# Mutating a minibinder against an Arthrobacter CinA family protein

The target was a CinA family protein from Arthrobacter.

Target sequence: MPTDRQDAGSTATAKRIADRIEGTGVRIGVSESLTSGLLASFLGAAPSSSDWFLGGLTAYATSVKRSVLDVTAEAVVSPESAAQMADGTARLLGADLTLSITGSGGPEPQDGQEPGTVFFGVTAAGQQHPDVHERFFEGDPETVIHSTVAEALELISDRLDKLLAERGAR

Starting binder sequence: MSKKKKYKAETERREIKFGDNKLPQAVLRLTDEDGDEPVVTLITPVKHAEPLLAALLARLFRDLKGEFLILAAKFKLKKS

The two are predicted to dock like this:
């Protein structure tokens, strides 16, 4: 599958996030392990992103996940690590809505996970425990990275909708 | 060998294309003294770059109990 089509879809989703978040005061932060800053790039390129996007942290090393994001899970590619990364990122950046990515990009398995296995942590202000989503993406490493970013943007968009509904429906 | 944890800090200004617009982003990298790879990379709108670097350094200072030193810094956040 051509990554150009995924990029167009990811750009469109990031724009939808920007349209929905405008004027709300909600601020977004992300942390990435597998995707090497690509998620942050799509969010940062969206309209008025400096008003709502706090930044994206790429954690290349296990030591960074532990020291900066307070990850204590033994396996860094795991549901536990994704949840801890989401909480740690929210604390570091002061974000109201946070998504974390940890996954196995290949070509070798990582922490017992087959290449293409990705965990997303999602948390928002007032949430006690992050939601964790597990996905498996087929394809070469570039396709896996782009599929991961597309899914991350959809998960952010979905959680933003819920957060805004929670704040508005009361 | 020093007992203090030592880092190199670098910044880069990057423009990301959105339709016909170019949007300035800062890329901040911290690298261990002896490492070739960044231990952390932050991508953020340029206006957030300095406060977020300060937040990262404060976190590292807390972990190292005040035993760290910045050996070199290259800060280039000017427009390209």

Every structure here is a computer model, and every binding outcome was predicted from such models rather than measured.

## F18Y, Q25N and K47R

In the starting template, binder F18 lay against target T11, K15 and A45 through P47. Binder Q25 hydrogen-bonded to the backbone of target G44, while K47 bonded to the backbone of target S50 and paired with target D51.

Predicted affinity was essentially unchanged, so the template stayed. Y18 and N25 only grazed the target, and R47 kept the salt bridge without the hydrogen bond. The lost contacts may have been worth little.

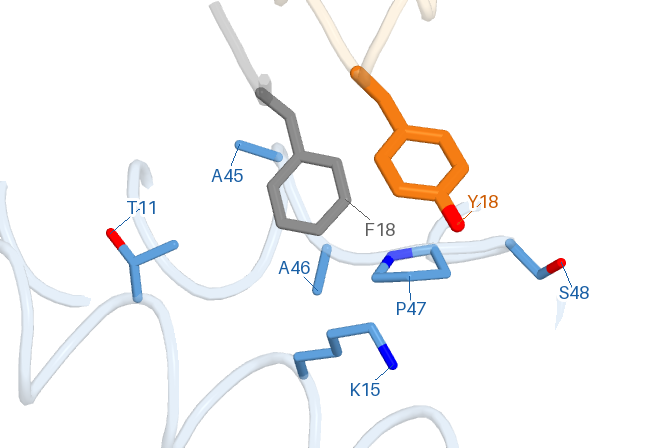
F18Y near target T11, K15 and A45 through S48, with the old side chain gray, the new one orange and target residues blue. Throughout, dashed lines are the polar contacts of just the one model drawn; the discussion ignores those that don't recur across predictions.

## V40M and I43L

Both mutations fell in the binder's third strand. V40 touched target L57 and V64, while I43 touched target A40 and shared a backbone hydrogen bond with target G56.

The pair was expected to enhance affinity and became the template. M40 kept the same partners, and L43 kept the backbone bond but lost the contact with target A40. Flexible methionine may have fitted the hydrophobic patch better, though no new contact explained the gain.

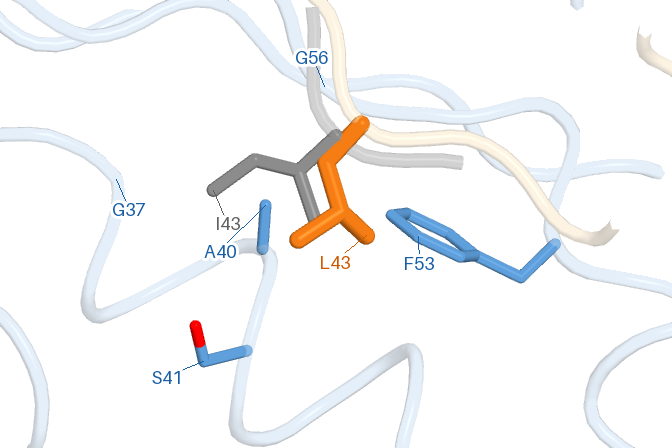
I43L beside target G37, A40, S41, F53 and G56.

## P38Y and P45Q

Two loop prolines flanked that strand: P38 rested on target Y60, and P45 on target S50 and F53.

Replacing both was expected to reduce affinity, and the mutant was dropped. It could not be placed reliably on the target, leaving no contacts to interpret. Proline's rigidity may have helped position the strand, but neither mutation was tested alone.

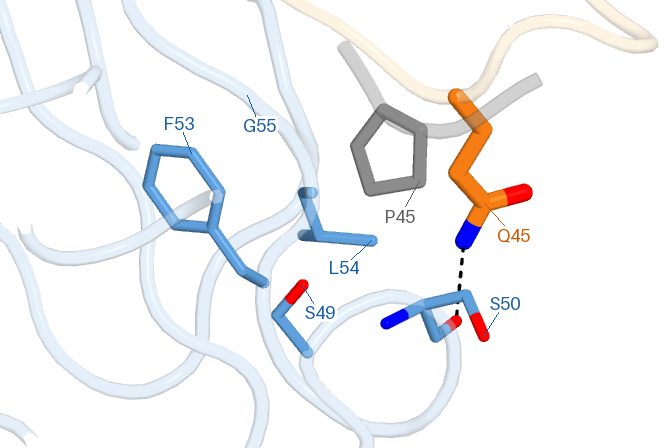
P45Q with target S49, S50, F53, L54 and G55.

## F18K and P45H

In the template, first-strand F18 touched target A45 and P47, and binder P45 still met target S50 and F53.

Predicted affinity rose, and both mutations were carried forward. K18 touched only target A45, and H45 only target S50. Elsewhere, binder V39 gained contact with target A61 and V64, while binder Q25 lost its hydrogen bond. Better seating of the third strand may have outweighed the losses.

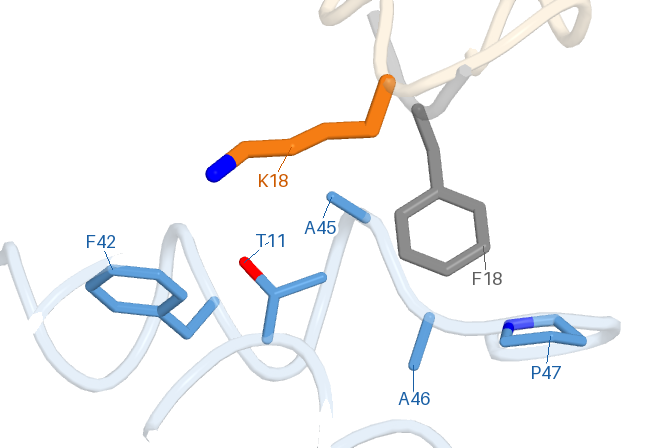
F18K among target T11, F42, A45, A46 and P47.

## K18M, K47E and L56F

Binder K18 contacted target A45. On the binder's helix, K47 engaged target S50 and D51, and L56 leaned on target V68.

This combination was expected to reduce affinity and was not kept. M18 added contacts with target S41 and F42, but E47 lost the salt bridge, F56 shifted to target L92, and neighboring helix residues lost hydrophobic contacts. An acid near target D51 or a bulky ring under the helix could have been responsible.

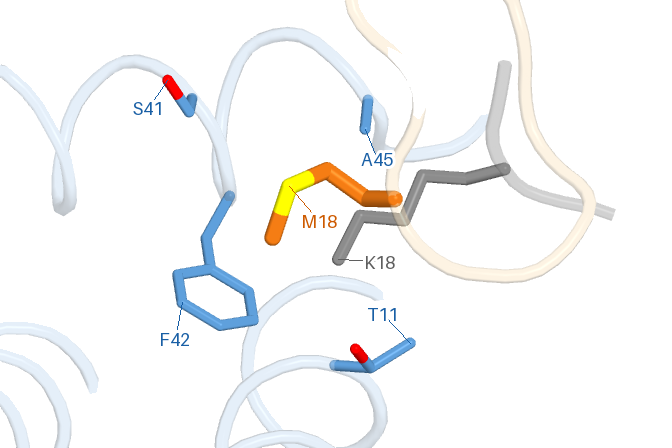
K18M alongside target T11, S41, F42 and A45.

## I16V, T41E and F75L

Binder I16 and F75 had no stable target contacts. T41, in the third strand, paired with the backbone of target T58 and touched target Y60.

The mutant was expected to enhance affinity, so it replaced the template. E41 preserved both interactions and added a hydrogen bond to target Y60, while V16 and L75 made no lasting contact. Glutamate's longer reach was a plausible cause, although indirect effects of the other mutations remained possible.

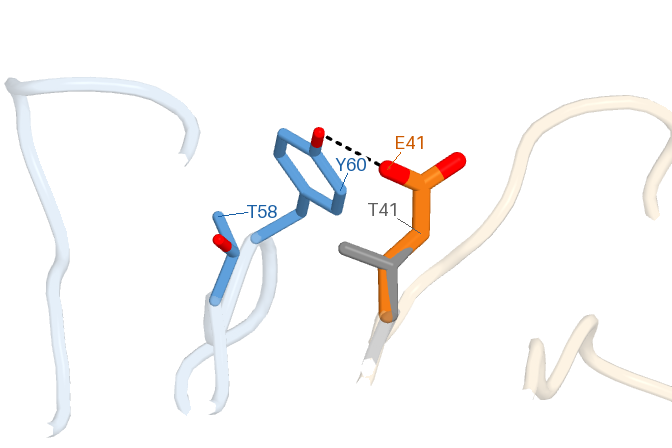
T41E next to target T58 and Y60.

## L43Y

Binder L43 sat against target A40 and hydrogen-bonded to target G56 through the backbone.

This single mutation was expected to reduce affinity sharply, and leucine stayed. Y43 kept the backbone bond but lay against target G37 and T58 instead. Binder L42 lost contact with target G56, and binder K47 lost its bond to target S50. The ring was probably too large for a site that had accommodated isoleucine and leucine.

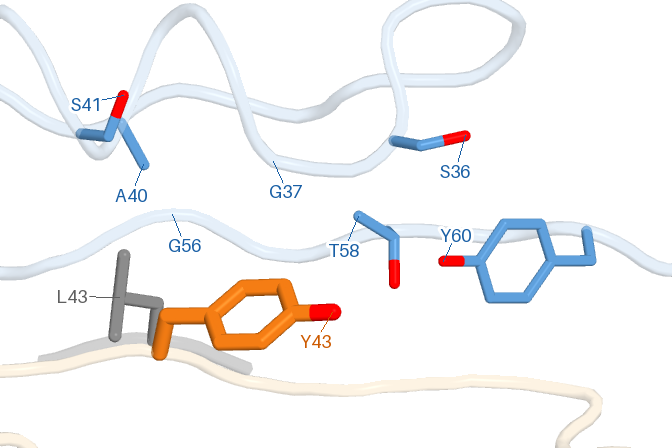
L43Y surrounded by target S36, G37, A40, S41, G56, T58 and Y60.

## D63N

D63, on the binder's helix, only brushed target S67.

Swapping the acid for its amide was expected to enhance affinity, and N63 joined the template. It settled against target S67, hydrogen-bonding to that residue's backbone and to target D70. Binder R59 moved its own backbone-directed bond from target S67 to V68. Asparagine can donate hydrogen bonds where aspartate cannot, and it probably also relieved repulsion from target D70.

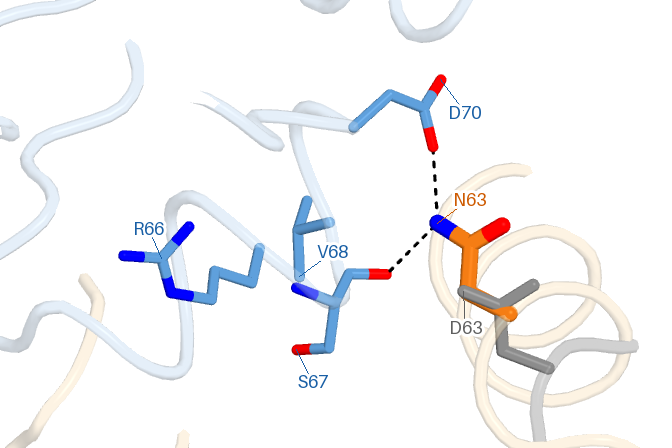
D63N facing target R66, S67, V68 and D70.

## L23Q, H45P and A55E

Second-strand L23 made glancing contact with target G44 and A45. Binder H45 touched target S50, and helix residue A55 scarcely reached target L92.

Together the mutations were expected to enhance affinity, and all were adopted. Q23 lay more closely on target G44 and A45, restored P45 regained target F53, and E55 remained peripheral. Binder V16 and K18 both picked up target S41, although binder E41 and H48 each lost a hydrogen bond. Closer packing likely helped, and the earlier gain may not have depended on H45.

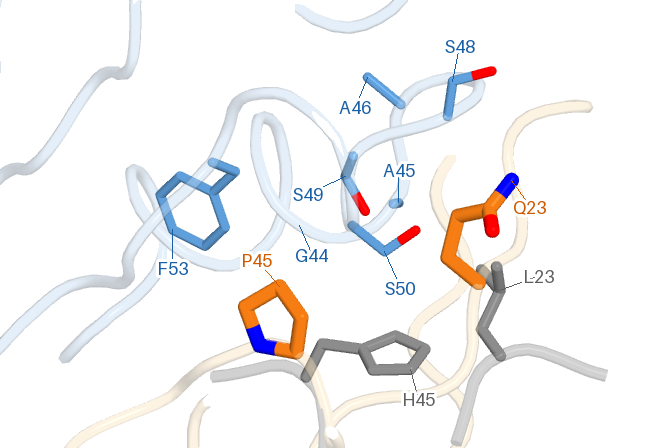
L23Q and H45P with target G44, A45, A46, S48, S49, S50 and F53.

## V27I and E41T

Second-strand V27 had no persistent target contact, while binder E41 paired with target T58 and rested on target Y60.

Predicted affinity fell, leaving the template unchanged. I27 found no partner, and T41 kept the backbone bond but lost the tyrosine contact. Binder V16 and K18 also lost target S41. This again suggested that glutamate suited position 41, though neither comparison isolated it.

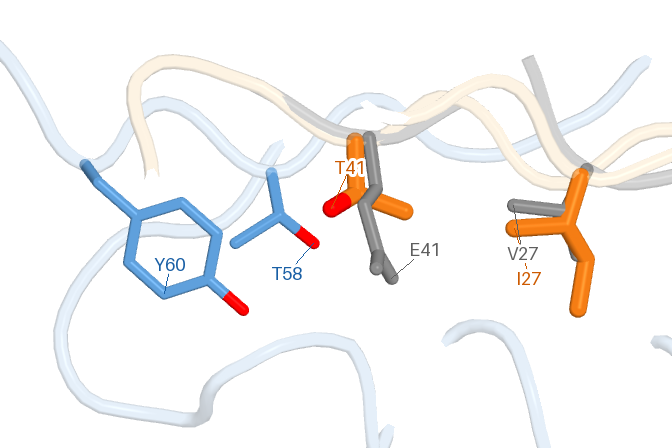
E41T and V27I, shown with target T58 and Y60.

## K22V, G35E and T44Q

Second-strand K22 shared a backbone hydrogen bond with target A45, and the binder's loop residue G35 had no regular partner. Third-strand T44 bonded to the backbone of target L54.

The mutant was expected to reduce affinity and was set aside. Both bonds survived and E35 made no stable contact, but binder V39 lost target A61 and V64, and binder E41 lost target Y60. The far end of the third strand seemed to have loosened.

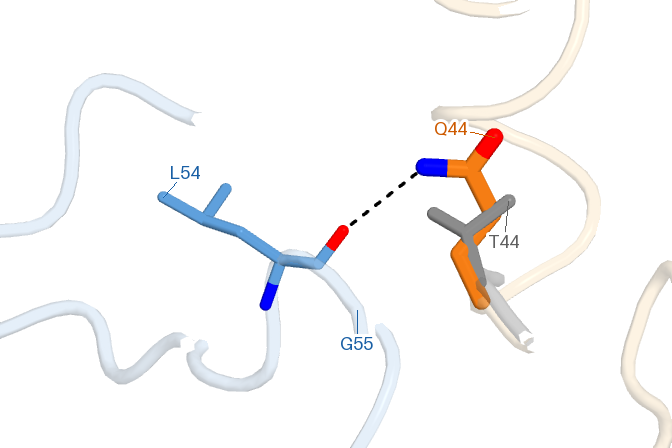
T44Q beside target L54 and G55.

## K22V and T44Q

This mutant left binder G35 alone, changing only K22 and T44, which bonded to the backbones of target A45 and L54 respectively.

Reduced affinity was again predicted, so the decline did not require G35E, and the template stayed. V22 held its backbone bond, but Q44 merely skimmed target L54 and G55. Binder V39 once more lost its packing, suggesting the same disturbance of the strand.

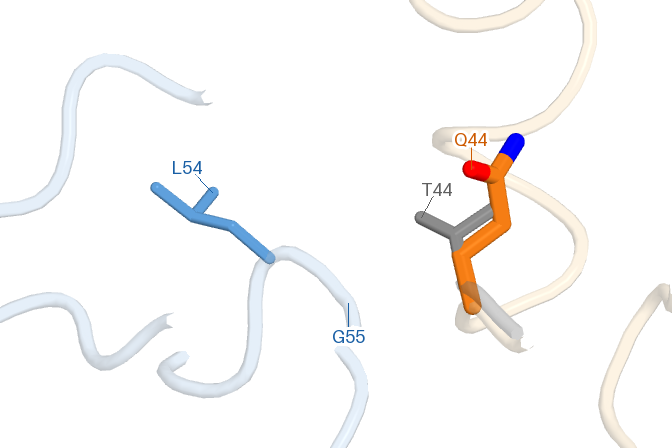
T44Q in the double mutant, with target L54 and G55.

## T44Q and K78G

Here binder T44, bonded to target L54, was changed alongside K78, a loop residue without steady target contact.

This pair was also expected to reduce affinity and was discarded. Q44 kept the bond and G78 remained uninvolved, yet binder V39 again lost target A61 and V64. T44Q was the common factor and the likely cause. Short, β-branched threonine favors strands and may have held this one in position better than glutamine.

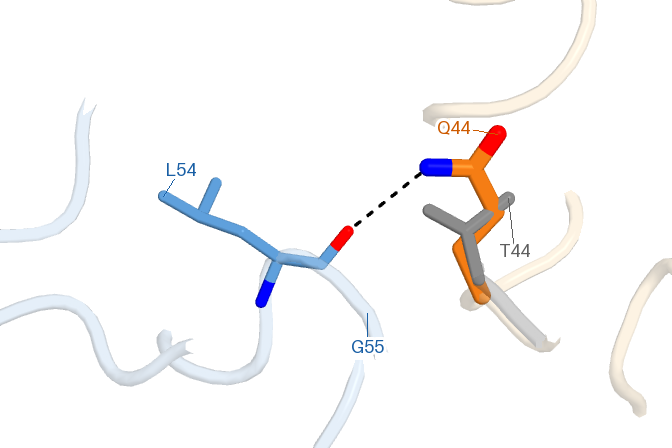
T44Q near target L54 and G55.

## P45N, K47L and R59H

Binder P45 touched target S50 and F53, and K47 bonded to the backbone of target S50. Helix residue R59 lay across target V68, R91 and L92 and formed a salt bridge with target D70.

The prediction was for reduced affinity, so none was kept. N45 lost target F53, and L47 disengaged. H59 hydrogen-bonded to target D70 and the V68 backbone but lacked the salt bridge. Any of these losses could have mattered.

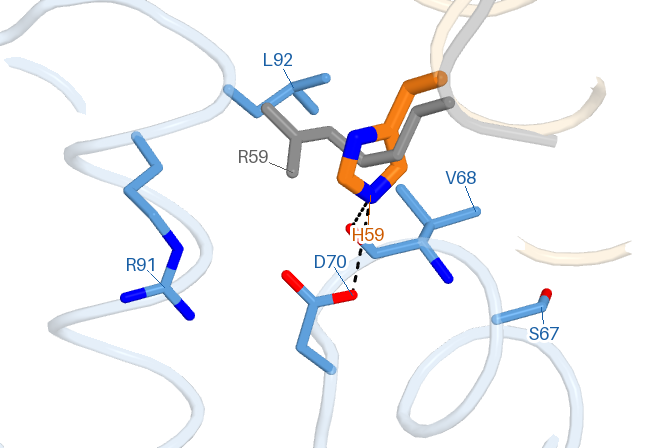
R59H among target S67, V68, D70, R91 and L92.

## Q25R and M40Q

Binder Q25 hydrogen-bonded to target S49 and the G44 backbone, while binder M40 covered target L57 and V64.

A large reduction in affinity was expected, and the template was retained. No dependable binding arrangement emerged. Glutamine may have been too polar for a patch that accepted valine and methionine, or arginine too long for the site at position 25.

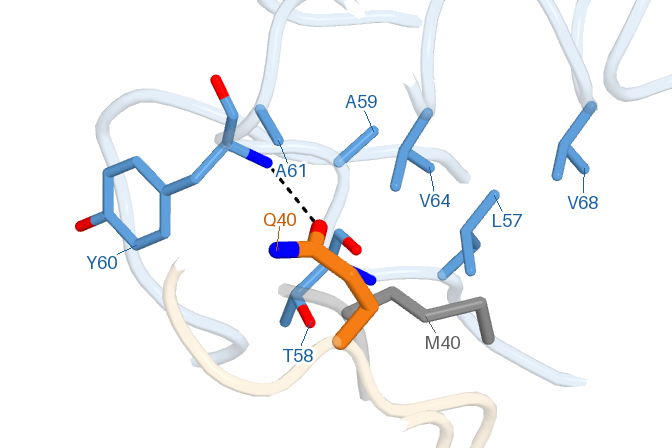
M40Q with target L57 through A61, V64 and V68.

## K22E, P45H and N63I

Binder K22 paired with the backbone of target A45, P45 touched target S50 and F53, and N63 hydrogen-bonded to target S67 and D70.

These mutations were expected to reduce affinity greatly and were rejected. E22 kept its backbone bond, H45 lost target F53, and I63 touched target S67 without either hydrogen bond. Losing the amide probably mattered, given the predicted benefit of D63N alone, but the other mutations may have contributed.

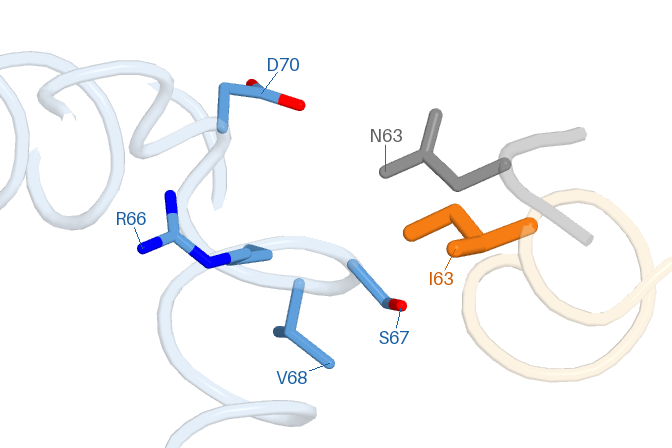
N63I opposite target R66, S67, V68 and D70.

## The final design and what this target wants

The best design was the template established by L23Q, H45P and A55E. It differed from the start by I16V, F18K, L23Q, V40M, T41E, I43L, A55E, D63N and F75L, which together were expected to enhance affinity greatly.

Final sequence: MSKKKKYKAETERREVKKGDNKQPQAVLRLTDEDGDEPVMELLTPVKHAEPLLAELLARLFRNLKGEFLILAAKLKLKKS

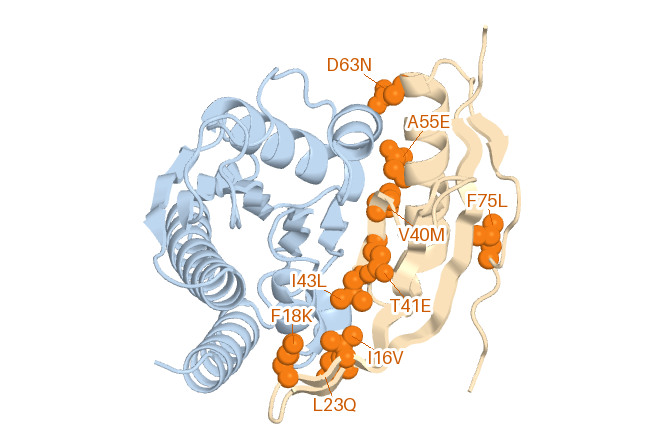
The final complex, with the target pale blue, the binder pale orange and side chains that differ from the start as orange spheres.

The predictions favored a binder whose third strand paired backbone to backbone with target G56, T58, Y60 and A61. Along it, they preferred hydrophobic methionine at 40 over target L57 and V64, glutamate at 41 against target Y60, an aliphatic residue at 43 beside target A40, and threonine at 44. Prolines flanked the strand in the best design, although histidine at 45 also appeared in improved templates.

On the binder's helix, the clearest preference was for a neutral hydrogen-bond donor, asparagine, at 63, facing target S67 and D70. Basic residues at 47 and 59 and leucine at 56 had support only from combined mutations, as did glutamines at 23 and 25 near target G44.

The predictions argued most directly against tyrosine at 43 and aspartate at 63, and repeatedly against glutamine at 44. With less certainty, they disfavored a polar residue at 40, arginine at 25, an acid at 47 and a hydrophobic residue at 63.